The target was a LytTR family transcriptional regulator from Paenibacillus.

Target sequence: MMMTVLKLCADGSTELACISLLDVDYMEIEGRKIVYHVDQAKYRHISTLSELEEHLAAQGFDMLDKTNLVNLNRVASFDDTQGKVYFQDPVTSSSKYATVALIKQKLIRREMLHSAAAHIREILKRIKLNELKQRIMEF

Starting binder sequence: SIDYAKLRRLKAQIEEVAEGVKTGDVTDYGHDLLDKIKEVKPYLPPEEVQEIMRKWLAGLDEAKTEEELRQAVINTAEDVLEKVEEILQ

Here is the predicted structure of the unmutated complex.
């Protein structure tokens, strides 16, 4: 019985881990979160998208809207009219989607005008890089 | 006064960024590094921080491949680690 959790490291950092619930010595509530005790280690239950984003960053996940966490490597198309990304191309009436916040929609539209041949994945990666550069300039 | 325990923790976290960015998402590790530099900033001369940041931005602008982007993040992490180690010695 395996579960993905956050290992609570001695230095106050966390790292993603996979534990067996059958190995858990005991559980308790700490700071409104379930904590699992396994031998000398302590693990915390994952309960927010922000926690997942922090640890799935290396996997290419990003928040395109405040209520989602999207694997950008799986995005296949963008609906400019409705502000949605899809994971299929072509899109059908049953295709699943993730919403895109208005500010990011504007950035995508601007990049599409400047890059007629660019894939939506490349556009989203460029926007993400430009956001980093902007934060560096404003530091 | 300098919080040496906090600075040692930040050093370890920045080392994790330099290692993780070798295979992970460059931009997400870049954001993480920036957050760590914000926490280290009070311990460093402002002009040294400004030069590190200028060099980082130049490296990102000059990069033409994903590997060059990774190297820009790694170089910046190493520059910060050098300054932190000077304080901890």
């Amino acid at each position: 019985m395996m579960m993905t959790v956050l290992k609570l490291c001695a230095d106050g950092s966390t790292e993603l881990a996979c534990i067996s619930l059958l190995d858990v010595d005991y559980m308790e509530i700490e700071g409104r979160k379930i904590v699992y005790h396994v031998d000398q280690a302590k693990y915390r239950h994952i309960s927010t998208l922000s926690e997942l984003e922090e640890h799935l960053a290396a996997q290419g996940f990003d928040m395109l809207d405040k209520t989602n966490l999207v694997n950008l490597n799986r995005v296949a198309s963008f609906d400019d009219t409705q502000g949605k990304v899809y994971f299929q191309d072509p899109v059908t009436s049953s295709s699943k989607y993730a919403t895109v916040a208005l500010i990011k929609q504007k950035l995508i539209r601007r990049e599409m005008l400047h890059s007629a041949a660019a894939h939506i994945r490349e556009i989203l990666k460029r926007i993400k890089l430009n956001e980093l550069k902007q934060r560096i300039m404003e530091f | 006064s300098i919080d040496y325990a906090k600075l040692r923790r930040l050093k370890a976290q920045i080392e994790e960024v330099a290692e993780g960015v070798k295979t992970g998402d460059v931009t997400d590790y870049g954001h993480d590094l920036l957050d760590k530099i914000k926490e280290v900033k009070p311990y460093l001369p402002p002009e040294e921080v400004q030069e590190i940041m200028r060099k980082w931005l130049a490296g990102l602008d000059e990069a033409k491949t994903e590997e060059e982007l990774r190297q820009a993040v790694i170089n910046t992490a190493e520059d910060v680690l050098e300054k932190v180690e000077e304080i901890l010695q």

All structures and binding outcomes described here were predicted by computation, and none was measured.

## Step 1: K38N

Binder K38, in helix 2, lay against target F139 and near the like charge of R135. Its mutation to asparagine was predicted to be harmless but brought no gain, so the starting design remained the baseline. N38 kept the F139 contact, and the nearby charge had apparently cost little.

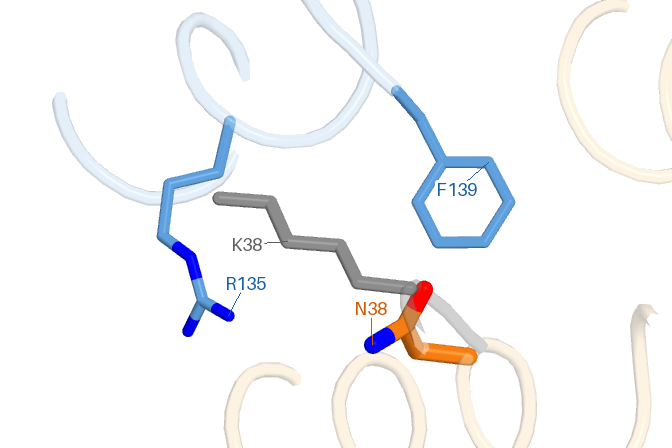
K38N beside target R135 and F139, with the old side chain gray, the new one orange and target residues blue. Dashes in these pictures mark polar contacts in a single prediction; the text goes by what most predictions agree on, which may be fewer bonds.

## Step 2: D32I

Isoleucine replaced binder D32, a helix 2 residue with no consistent target contact. Computed binding went up, and D32I entered the baseline. I32 rested on target A57, probably supplying a nonpolar surface suited to that methyl group. Elsewhere, binder R9 gained a salt bridge to target D11, while binder D25 and T27 reached target G60 and L132, respectively.

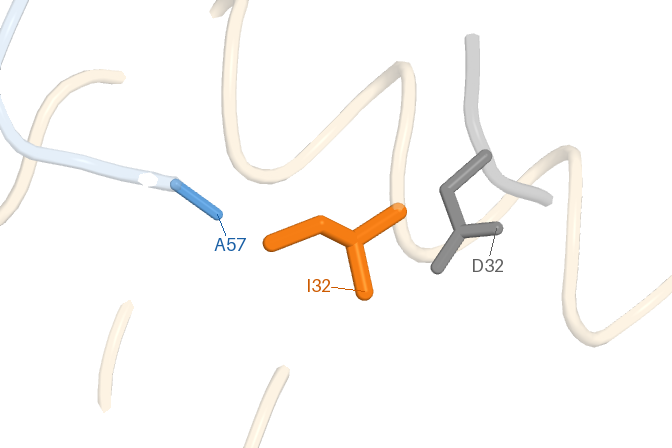
D32I with target A57.

## Step 3: Y29K

In the baseline, binder Y29 of helix 2 leaned on target A58. Lysine here was predicted to be harmful and was not kept. K29 found no steady partner, and the binder lost contacts with target D11 and G60. A ring may have supported this region better than a flexible, charged chain.

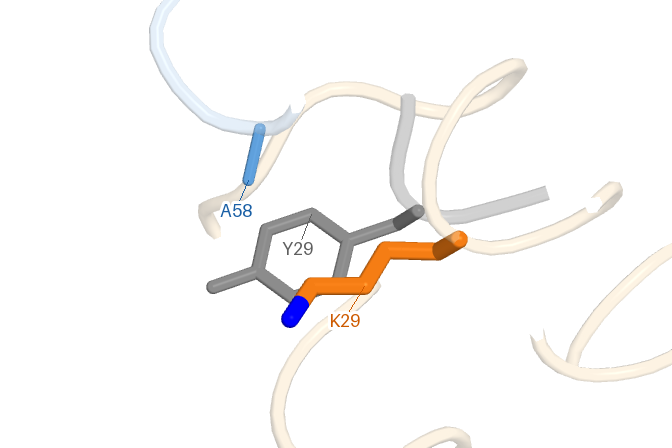
Y29K with target A58.

## Step 4: G24Y

Binder G24, a loop residue that only grazed target A58, became tyrosine. The mutation was computed to be unfavorable, and the baseline stood. Y24 merely brushed target A58 and Q59, while contacts with target D11, G60 and L132 were lost elsewhere. The loop may have needed a backbone shape that glycine adopts more easily.

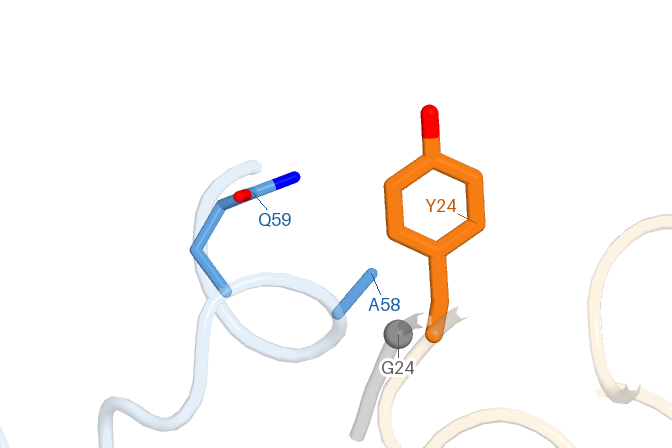
G24Y near target A58 and Q59.

## Step 5: R9L and G24N

Leucine replaced binder R9, the helix 1 salt-bridge partner of target D11, and asparagine replaced loop residue G24 near target A58. Computed binding went down, so neither was retained. L9 scarcely reached target D11, and N24 skimmed target A58 and Q59. The lost charge pair, the lost glycine or both could have been responsible.

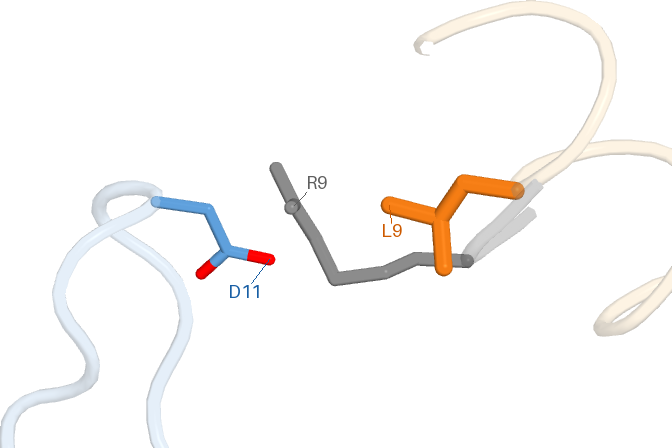
R9L with target D11.

## Step 6: L34D

Binder L34, in helix 2, sat against target R135 and F139. Aspartate here was predicted to be severely harmful and was rejected. The complex could no longer be modelled with confidence, leaving the new contacts unknown. Burying a carboxylate beside an aromatic ring probably cost more than any attraction to R135 could repay.

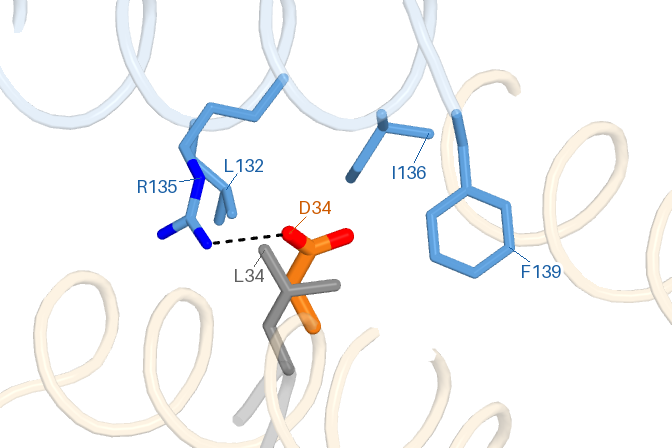
L34D with target L132, R135, I136 and F139.

## Step 7: H31E and K38A

Two helix 2 residues changed together: binder H31, which touched target L132 and hydrogen-bonded to R135, and binder K38, which lay on target F139. The pair was computed to be unfavorable and was dropped. Yet E31 kept the L132 contact and formed a salt bridge with R135, and A38 still met F139. These contacts did not explain the decline.

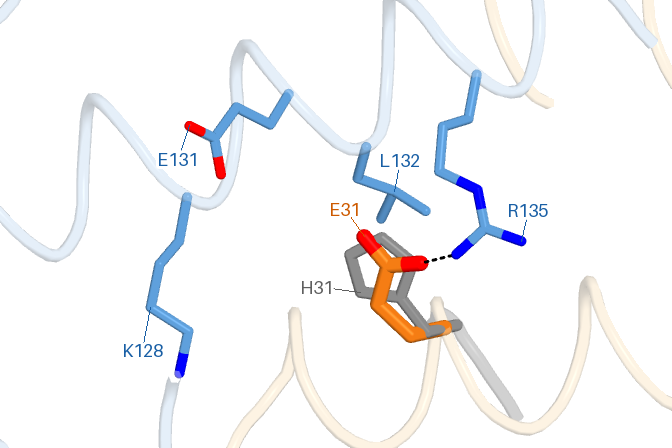
H31E among target K128, E131, L132 and R135.

## Step 8: K41Y

Tyrosine replaced binder K41, a helix 2 residue resting on target F139. Computed binding fell, and lysine stayed. Y41 still met F139, but the binder traded contacts with target D11, G60 and L132 for others with L129 and K125. The bulky ring may have shifted how the binder sat.

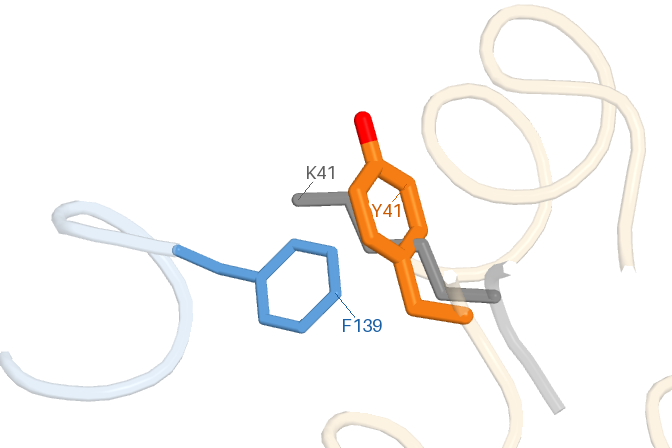
K41Y with target F139.

## Step 9: D28G

Binder D28, in helix 2, formed a salt bridge with target K128 and hydrogen bonds to the target backbone at A58, Q59 and G60. Its mutation to glycine was predicted to be helpful and joined the baseline. G28 hardly touched target A57 and A58, but binder T27 regained target L129, and binder H31 now lay against target K128 and hydrogen-bonded to its backbone. Removing the side chain perhaps let its neighbors settle better, outweighing the lost polar contacts.

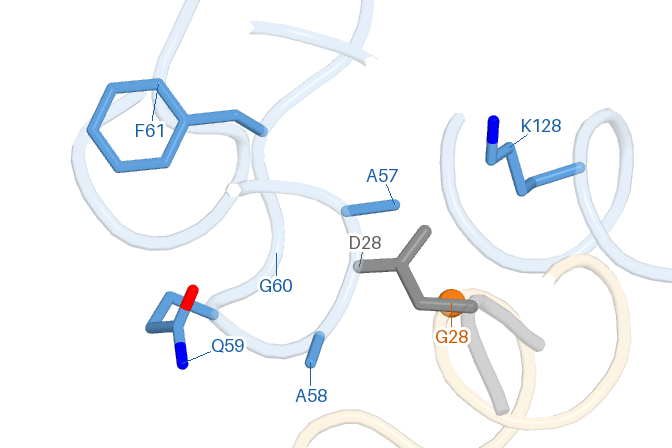
D28G with target A57 through F61 and K128.

## Step 10: L57N

In helix 3, binder L57 contacted target K133, I136 and M137. Asparagine left computed binding about level, and the baseline was unchanged. N57 retained only I136, and the salt bridge from binder D61 to target K133 disappeared, suggesting that this part of the interface had contacts to spare.

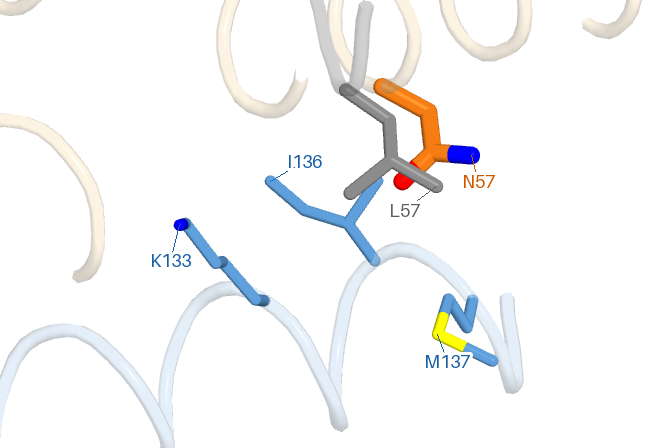
L57N beside target K133, I136 and M137.

## Step 11: K41T

Binder K41, next to target F139, was shortened to threonine. The mutation was predicted to be harmless, though it was not adopted. T41 made only glancing contact with F139, and binder L34 lost touch with target I136. Close packing from position 41 thus seemed dispensable.

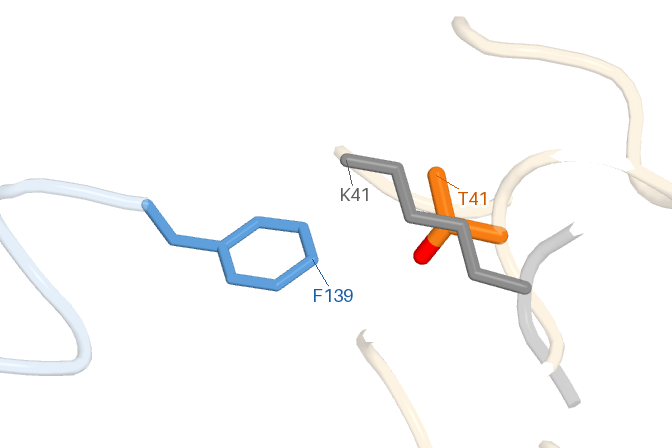
K41T with target F139.

## Step 12: H31L

Binder H31 now touched target K128, E131 and L132, with hydrogen bonds to R135 and the K128 backbone. Leucine was computed to be neutral, so histidine remained. L31 lay against target L132 and R135, and this nonpolar packing may have compensated for the missing hydrogen bonds.

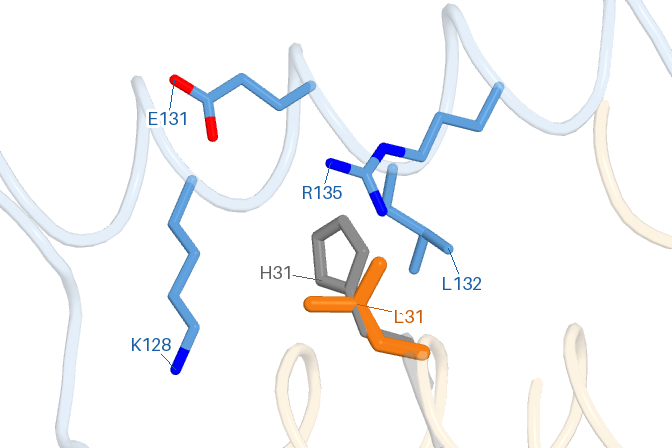
H31L among target K128, E131, L132 and R135.

## Step 13: Y29R and M53G

Arginine replaced binder Y29 beside target A58, and glycine replaced binder M53, which reached from helix 3 to target I136 and F139. Together they were predicted to be harmful and were discarded. R29 still met A58, whereas G53 only grazed I136. Lost hydrophobic packing or a less stable helix 3 was plausible, but neither mutation was tested alone.

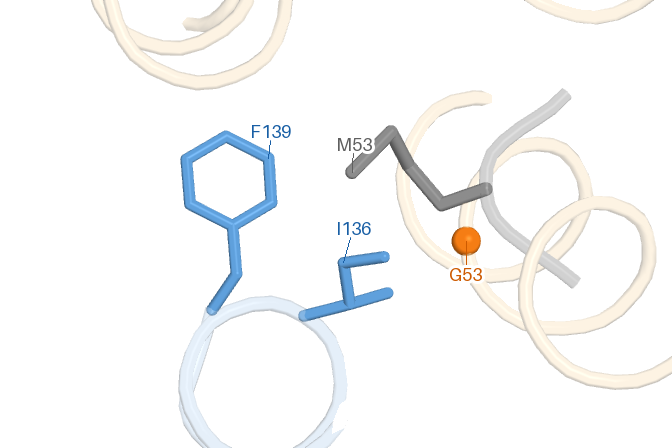
M53G with target I136 and F139.

## Step 14: H31Y and K38W

Larger rings replaced binder H31, hydrogen-bonded to target K128 and R135, and binder K38, then in faint contact with target F139. Computed binding scarcely moved, and the baseline held. Y31 touched target L132 and hydrogen-bonded to its backbone, while W38 lay on F139. These gains may have balanced losses that included the salt bridge from binder D35 to target R135.

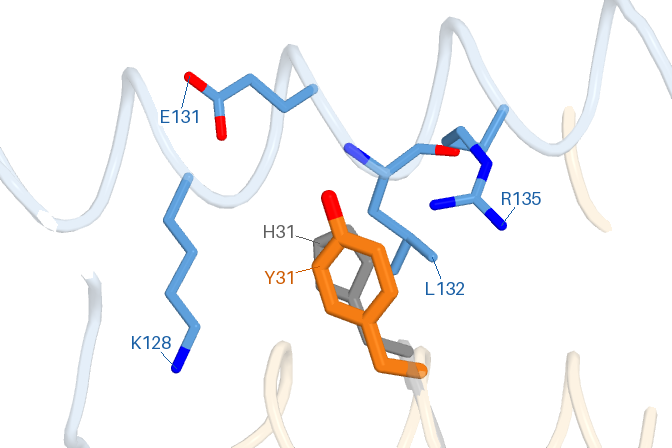
H31Y among target K128, E131, L132 and R135.

## Step 15: G28E

Binder G28, lightly touching target A57 and A58, became glutamate. This was computed to be unfavorable, and glycine was retained. E28 packed against both alanines, but binder H31 lost its hold on target K128, and binder R9 its salt bridge to target D11. Like aspartate before it, the acidic side chain seemed to obstruct better contacts nearby.

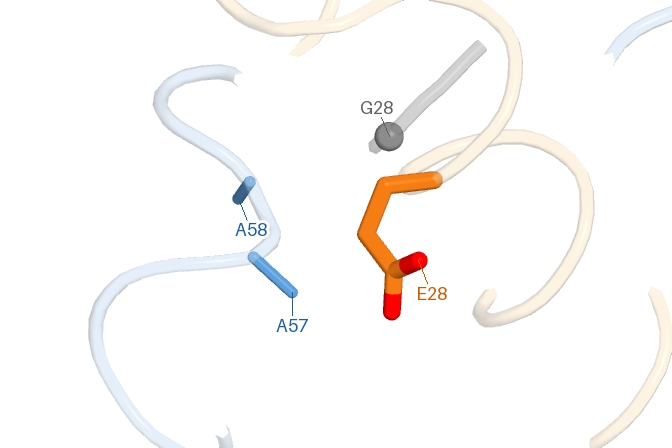
G28E with target A57 and A58.

## Step 16: E16K and Y29H

Lysine replaced binder E16, a helix 1 residue without a stable target partner, and histidine replaced binder Y29 on target A58. Computed binding rose, and both entered the baseline. K16 formed salt bridges with target D11 and E15 and a hydrogen bond to S13, while H29 preserved the A58 contact. Binder Q13 also engaged target D11 and S13, although binder R9 lost its salt bridge. Charge reversal opposite an acidic patch was a plausible cause, but the two mutations' effects were not separated.

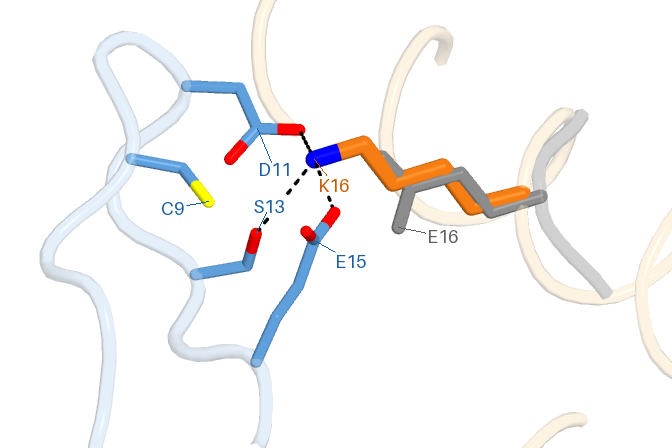
E16K near target C9, D11, S13 and E15, with the old binder superimposed on the new pose.

## Step 17: D35W

Binder D35, in helix 2, formed a salt bridge with target R135. Tryptophan was predicted to be harmful here and was set aside. W35 met target E54 instead, and binder Q13 and K16 lost their bonds to target D11, although binder R9 regained its own. The broken charge pair and the rearranged helix 1 contacts probably both contributed.

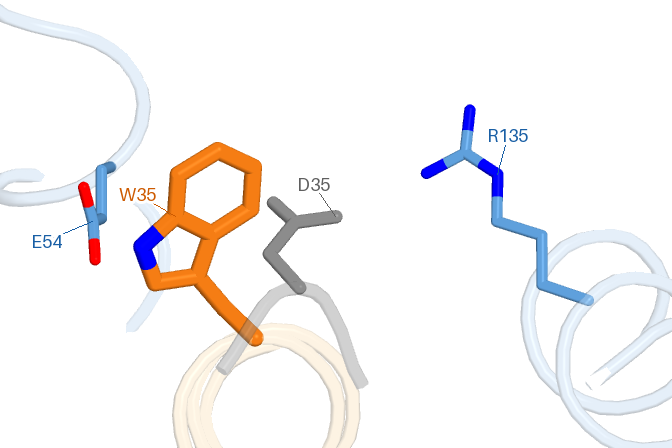
D35W with target E54 and R135.

## Step 18: R9N and G24Y

Binder R9, resting on target D11, became asparagine, and binder G24, at the fringe of target A58, became tyrosine. Computed binding went down, leaving the baseline in place. N9 still touched D11 and Y24 skimmed target A58 and Q59, but binder K16 lost its salt bridge to D11. G24Y had been unfavorable alone, so it may have accounted for the decline.

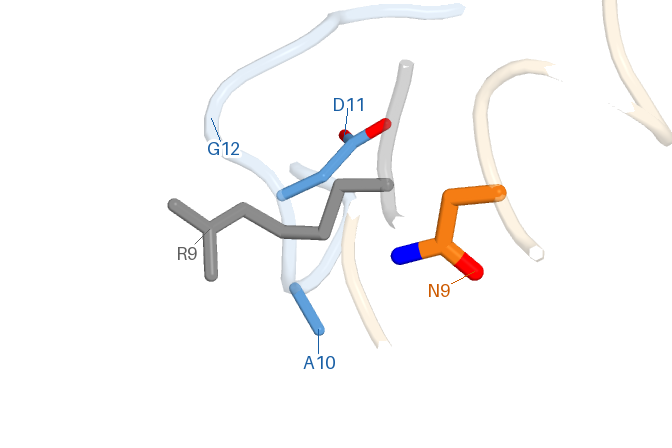
R9N beside target A10, D11 and G12.

## The resulting design

The best design came from step 16 and carried E16K, D28G, Y29H and D32I. Its predicted binding was far better than that of the start, and its interface was modelled with confidence.

Final binder sequence: SIDYAKLRRLKAQIEKVAEGVKTGDVTGHGHILLDKIKEVKPYLPPEEVQEIMRKWLAGLDEAKTEEELRQAVINTAEDVLEKVEEILQ

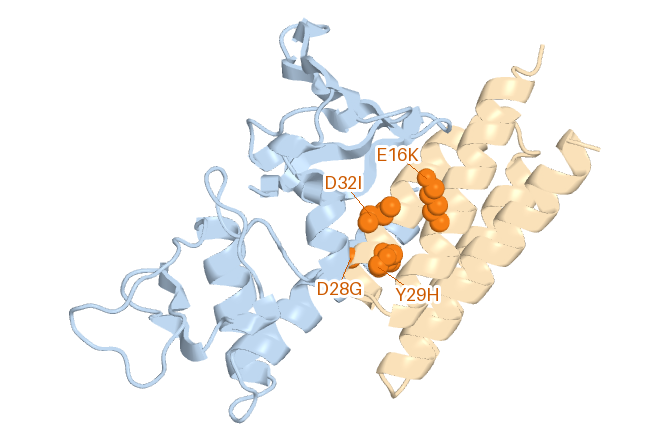
The final complex, with the target pale blue, the binder pale orange and side chains that differ from the start shown as orange spheres.

The predictions favored a nonpolar binder face against target L132, I136 and F139, built from L34, M53 and their untested neighbors I37, V49 and W56. Around it, they favored acidic D35 opposite target R135, hydrophobic I32 near target A57 and A58, and glycine at binder positions 24 and 28. Basic K16, facing target D11 and E15, was favored in combination with a histidine ring at position 29. Binder positions 31, 38, 41 and 57 each tolerated some substitution.

Above all, the predictions argued against burying an acid at binder position 34. They also disfavored acids at 28, lysine at 29, and bulky aromatics at 24, 35 and 41. A salt bridge did not by itself ensure better computed binding, and each side chain was best judged together with its effect on neighboring contacts.